# Fitting a nanobody to the surface of RPUSD3

The target, human mitochondrial mRNA pseudouridine synthase RPUSD3, presents a site where charged and polar side chains mingle with exposed backbone and scattered nonpolar patches. A binder has to cover the nonpolar groups while offering new partners to the polar groups it takes out of water.

Target sequence: LGVRPVPEDAGFGTEARHQRQPRGSCQRSGPLGDQPFAGLLPKNLSREELVDALRAAVVDRKGPLVTLNKPQGLPVTGKPGELTLFSVLPELSQSLGLREQELQVVRASGKESSGLVLLSSCPQTASRLQKYFTHARRAQRPTATYCAVTDGIPAASEGKIQAALKLEHIDGVNLTVPVKAPSRKDILEGVKKTLSHFRVVATGSGCALVQLQPLTVFSSQLQVHMVLQLCPVLGDHMYSARVGTVLGQRFLLPAENNKPQRQVLDEALLRRLHLTPSQAAQLPLHLHLHRLLLPGTRARDTPVELLAPLPPYFSRTLQCLGLRLQ

Starting nanobody: EVQLVESGGGLVKPGGSLRLSCAASGFTFSNYAAAWFRQAPGKEREFVSAISWSGSTYYADSVKGRFTISRDNAKNSLYLQMNSLRAEDTAVYYCAATPGYEDFFSSHEYDYWGQGTLVTVSS

Numbering is sequential along each chain, without an antibody scheme. Every structure and outcome here comes from computation, and none is a laboratory measurement.

In the starting model, the binder's CDR1 loop lies along target residues Ile187 to Gly190 and hydrogen bonds to their backbone. CDR2 meets target His169, Asn174, Thr77 and Gly78. CDR3 spreads over target Phe86, Val105, Lys192, Val217 and Ser219, and reaches the helix carrying Thr134.

## CDR3 and the helix around target Thr134

W53Y+F105Y is probably a poorer predicted binder than the starting design. Originally, binder Trp53 rests against target His169 and Asn174, while binder Phe105 sits among target Thr77, Phe86 and Val105. The variant cannot be placed reliably, so its contacts explain nothing, and neither substitution can be blamed alone. The starting design stays.

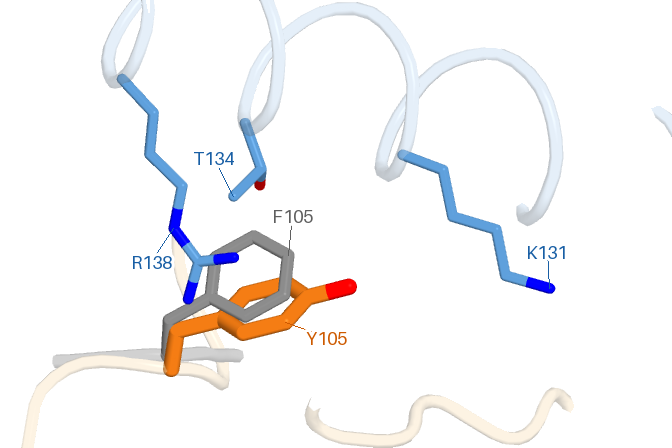
F105Y near target Lys131, Thr134 and Arg138, with the old binder laid onto the new pose, the old side chain gray, the new one orange and target residues blue. Dashes in these pictures mark polar contacts in a single prediction; the text goes by what most predictions agree on, which may be fewer bonds.

F105Y+H108Y is predicted to improve binding. Binder His108 touches target Thr134 and makes a backbone hydrogen bond to Arg137. Tyr108 covers more of that helix, lying against Gln130, Lys131 and Thr134, hydrogen bonding to Ser127 and, through its backbone, to Arg138. Binder Tyr105 retains only target Val105 as a neighbour. The wider helix coverage plausibly helps, although the substitutions are not separated. Both are carried forward.

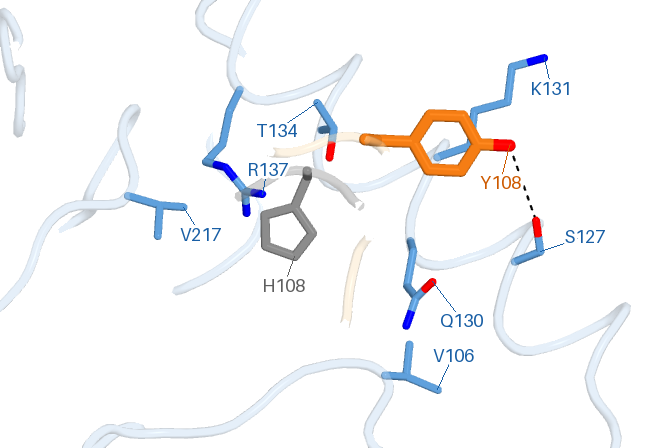
H108Y beside target Ser127, Gln130, Lys131, Thr134 and Arg137.

D103T+Y108H is predicted to bind far worse than the best design so far. Binder Asp103 has no steady partner to lose, whereas Tyr108 has its broad seat on the target helix. Giving up that seat may matter, but the variant's placement is too uncertain to show the cause. The pair is dropped.

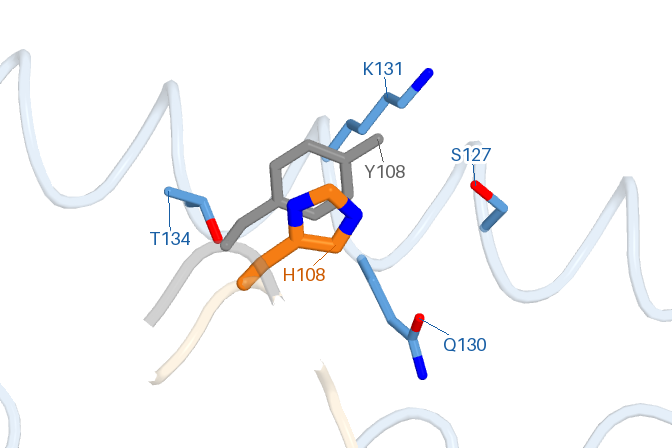
Y108H with target Ser127, Gln130, Lys131 and Thr134.

S107G+Y108H is also a far poorer predicted binder, and is discarded. Binder His108 meets target Gln130 and Thr134 and hydrogen bonds to Arg137, but lacks the tyrosine's contacts with Ser127, Lys131 and Arg138. Binder Gly107 loses the serine's faint touch on target Gln130, and glycine may also loosen the loop. New contacts from binder Phe47 to target Phe86 and binder Tyr105 to target Val76 do not compensate.

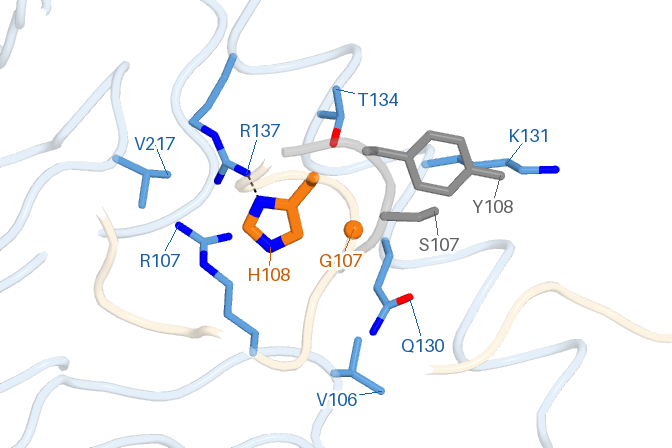
Y108H and S107G among target Val106, Arg107, Gln130, Lys131, Thr134 and Arg137.

D61K+Y101L+S106D+Y108F is predicted to bind slightly better, and becomes the best design so far. In the binder framework, Lys61 gives up the aspartate's contact with target Pro90 and its backbone hydrogen bond to target Glu102, but now sits beside that glutamate with an opposite charge. Binder Leu101 only grazes target Val217, which the tyrosine leans on, and neighbouring Gly100 gains a backbone hydrogen bond to target Ser219.

At the helix, binder Asp106 meets target Gln130 just as serine does. Binder Phe108 keeps the ring against target Gln130, Lys131 and Thr134 without the tyrosine's hydrogen bonds, which suggests that they are dispensable in this combination.

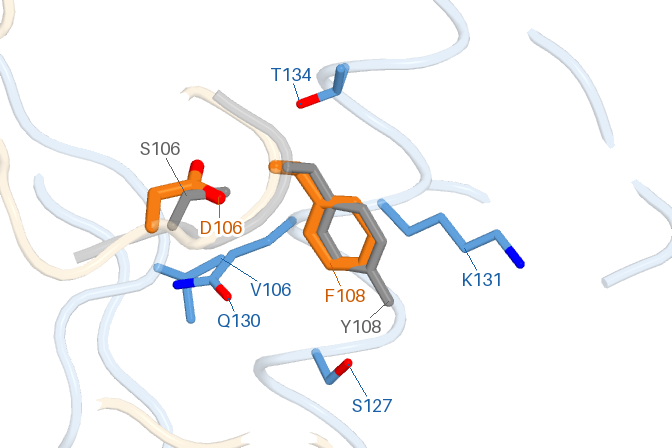
Y108F and S106D with target Val106, Ser127, Gln130, Lys131 and Thr134.

## The target loops at Gly78 and Ser219

Y58H+L101Y+F108H is predicted to impair binding severely, and is not kept. Binder Tyr58 covers target Thr77 and Gly78, whereas the smaller His58 reaches only Gly78, hydrogen bonding to its backbone. Binder Tyr101 finds no stable partner, and the bond from Gly100 to target Ser219 disappears. Binder His108 touches the same helix residues as phenylalanine, so the visible losses lie around positions 58 and 101, although no substitution is isolated.

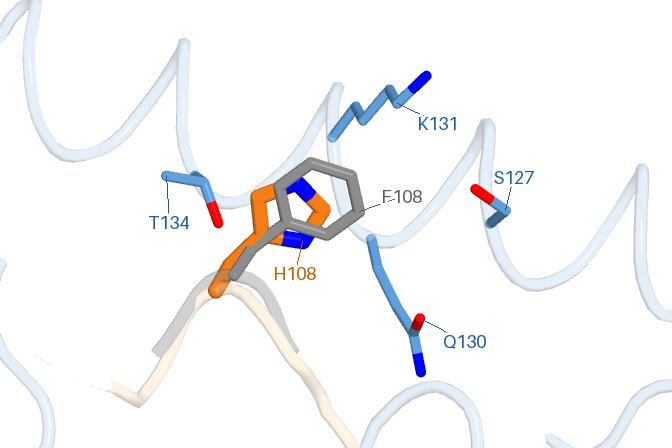
F108H against target Ser127, Gln130, Lys131 and Thr134.

L101Y alone gives a poorer predicted binder. The binder side chain exchanges a light touch on target Val217 for one on Ser219, and binder Gly100 again loses its hydrogen bond to Ser219. A reasonable inference is that leucine, which stays, lets the nearby backbone settle better than the bulkier ring does. A residue can matter while making little contact itself.

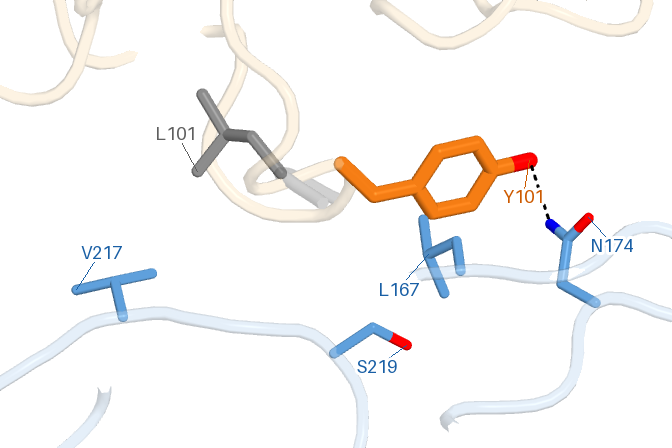
L101Y with target Leu167, Asn174, Val217 and Ser219.

## Charges around target Lys192 and Lys79

S54Y+K61R+T98E+F108H is a better predicted binder, and all four substitutions are carried forward. Binder Thr98 scarcely reaches target Lys192, but the longer, negative Glu98 forms a salt bridge with it. Binder Asp111 switches from that lysine to target Arg138, so both positive groups now have partners.

Binder Tyr54 reaches target Asn174, where serine has no lasting contact, and binder Arg61 lies against target Pro90 instead of Glu102. Binder His108 adds target Ser127 to the phenylalanine's helix contacts, while the bond from binder Gly100 to target Ser219 is lost. The charge pairing is an attractive explanation, but its share is unknown. Histidine at 108 can evidently belong to an improved design.

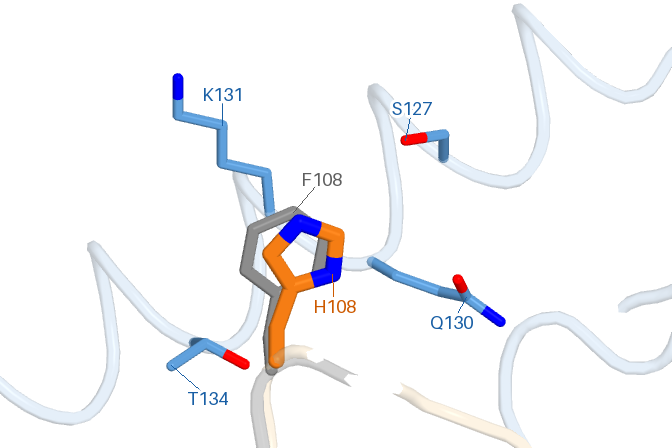
F108H alongside target Ser127, Gln130, Lys131 and Thr134.

G26E+S56D leaves predicted binding about the same. Binder position 26 skims target Leu188 as either residue, and binder Asp56 lies against target Lys79 as serine does, with no salt bridge. Elsewhere, binder Tyr58 gains a hydrogen bond to target Thr77, binder Thr28 loses its hold on target Leu188 and Glu189, and binder Arg61 approaches the like charge of target Arg47. Placing an acid near a lysine does not guarantee a gain, and neither substitution is kept.

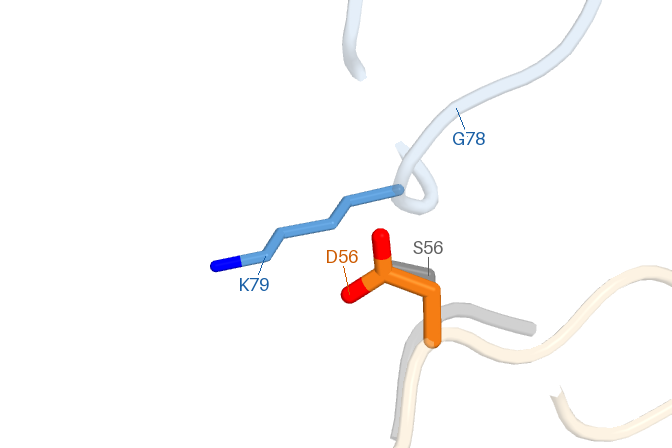
S56D beside target Gly78 and Lys79.

## CDR3 acids near target Val76 and Thr77

N31H+E102D+D103E is predicted to bind about as well as the best design so far, and is not adopted. Binder His31 preserves the asparagine's hydrogen bond to the backbone of target Glu189, and binder Asp102 preserves the glutamate's bond to target Ser219. Binder Asp103 only brushes target Ala108, whereas the longer Glu103 reaches Val76 and hydrogen bonds to Thr77. Binder Tyr59 and Lys64 also meet target Pro80, while binder Arg61 again nears target Arg47.

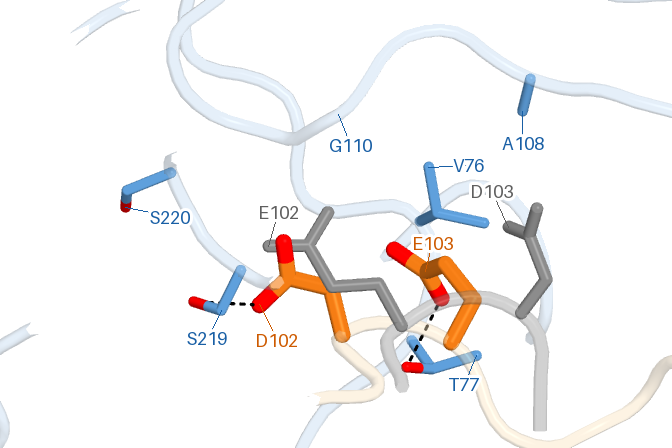
E102D and D103E with target Val76, Thr77, Ala108 and Ser219.

With D103E+S107A, predicted binding is likewise unchanged. Binder Glu103 again reaches target Val76 and bonds to Thr77, now through that residue's backbone too. Binder position 107 has no steady partner as serine or alanine. The contacts with target Pro80 return, as does the close approach of the arginines. Repulsion might offset the added contacts, but that is only an inference. The binder keeps Asp103 and Ser107.

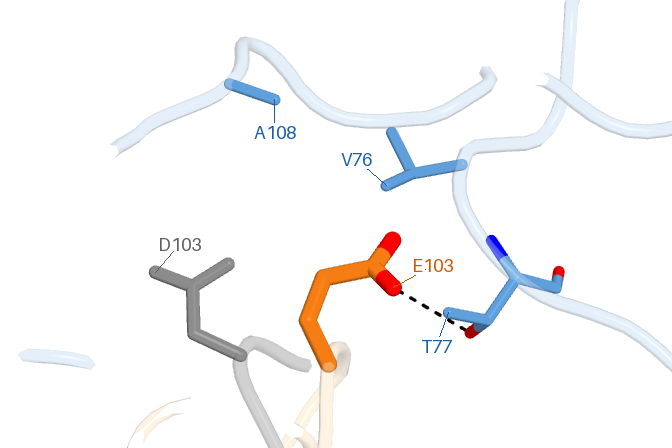
D103E with target Val76, Thr77 and Ala108.

## CDR2 at target His169 and Asn174

Y54T is predicted to improve binding, and is carried forward. Binder Tyr54 leans on target Asn174, while Thr54 sits against His169. Because this substitution stands alone, the gain belongs to it. A compact, branched side chain may fit beside binder Trp53 more easily than a second large ring, though the change of partner does not establish why.

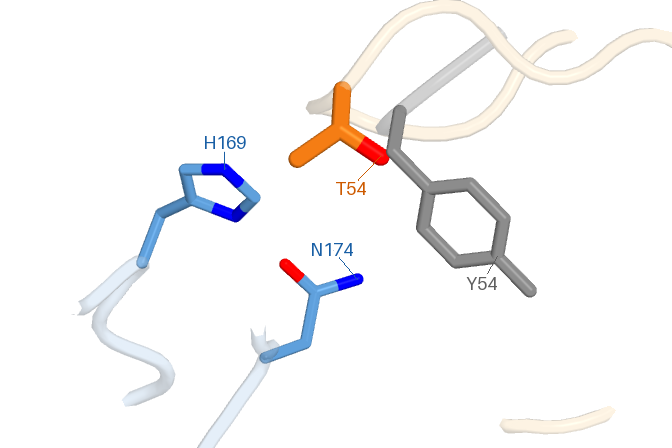
Y54T beside target His169 and Asn174.

W53A+L101M is predicted to bind worse, and is set aside. The broad indole of binder Trp53 spans target Leu167, Glu168, His169 and Asn174, but alanine's methyl group hardly reaches His169. Binder Met101 loses the leucine's slight contact with target Val217.

Farther away, binder Asp103 loses the contacts with target Val76 and Thr77 that it makes in the best design so far, and binder Tyr105 leaves target Phe86. New contacts from binder Phe47, Arg61 and Glu102 do not make up the difference. Uncovering the target strands is a likely cost, though methionine may contribute.

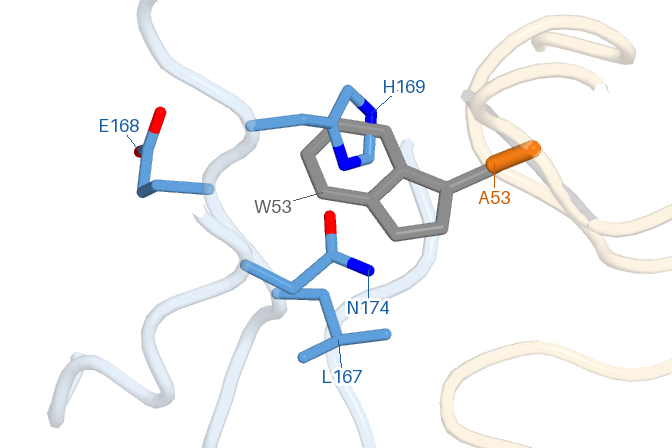
W53A against target Leu167, Glu168, His169 and Asn174.

## Target Phe86, Val105 and the Thr134 helix

Y105M+D106N+H108Y is a poorer predicted binder, and is not retained. Binder Met105 keeps the tyrosine's neighbours, target Phe86 and Val105. Binder Asn106 stays on target Gln130 and adds a hydrogen bond to Thr134. Binder Tyr108 covers the same helix residues as histidine, trading a backbone bond to target Thr134 for a bond to Ser127.

Binder Arg61 and Glu102 gain hydrogen bonds, but Asp103 again separates from target Val76 and Thr77. The contacts at the substituted positions do not explain the decline. That separation, the missing ring at 105 or the lost charge at 106 could each play a part.

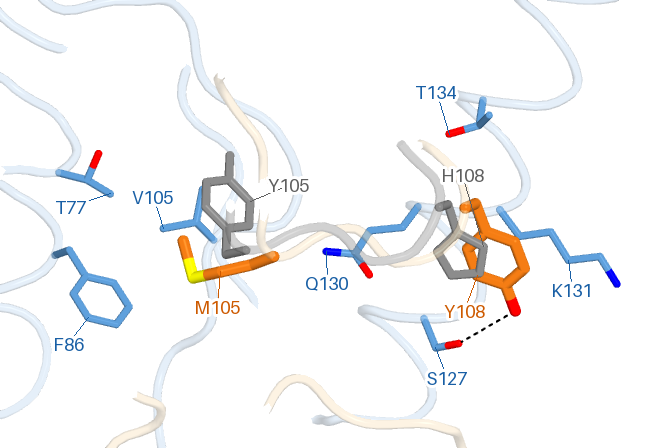
H108Y and Y105M with target Phe86, Val105, Ser127, Gln130, Lys131 and Thr134.

## The whole interface

The best design overall is the one produced by Y54T. It differs from the start by S54T+D61R+T98E+Y101L+F105Y+S106D, has a confidently modelled interface, and is predicted to bind far better than the starting nanobody.

Final sequence: EVQLVESGGGLVKPGGSLRLSCAASGFTFSNYAAAWFRQAPGKEREFVSAISWTGSTYYARSVKGRFTISRDNAKNSLYLQMNSLRAEDTAVYYCAAEPGLEDFYDSHEYDYWGQGTLVTVSS

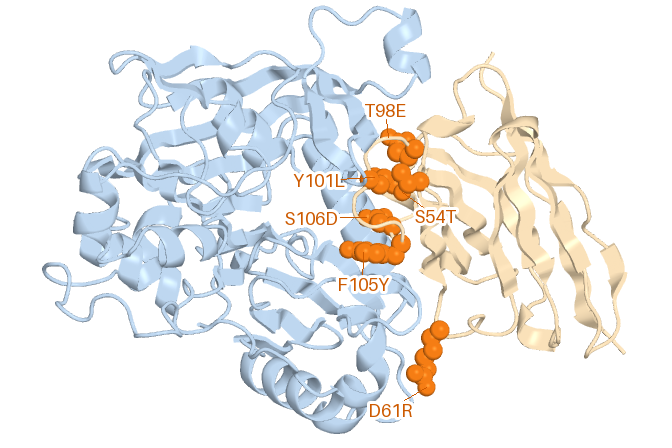
The final complex, with the target pale blue, the binder pale orange and side chains that differ from the start as orange spheres.

The predictions favor a binder that combines backbone hydrogen bonds, ring contacts and well-placed acids. Binder Thr28, Asn31 and Tyr32 hold the target backbone from Ile187 to Glu189. A broad ring at binder position 53, with compact threonine at 54, covers the area around target His169. Binder Tyr58 lies over target Thr77 and Gly78, and binder Tyr105 over target Phe86 and Val105. Acids at binder positions 98 and 111 pair with target Lys192 and Arg138. A ring at binder position 108 faces the Thr134 helix, with tyrosine, phenylalanine and histidine each appearing in an improved design.

The clearest things to avoid are tyrosine in place of binder Leu101 or Thr54, since each comparison is isolated. Shrinking the rings at 53 or 58, or introducing methionine at 105 or glycine at 107, also looks unfavorable, but that evidence comes only from combined substitutions. Extra acids at 26 and 56, or a longer one at 103, bring no predicted gain in the combinations tried.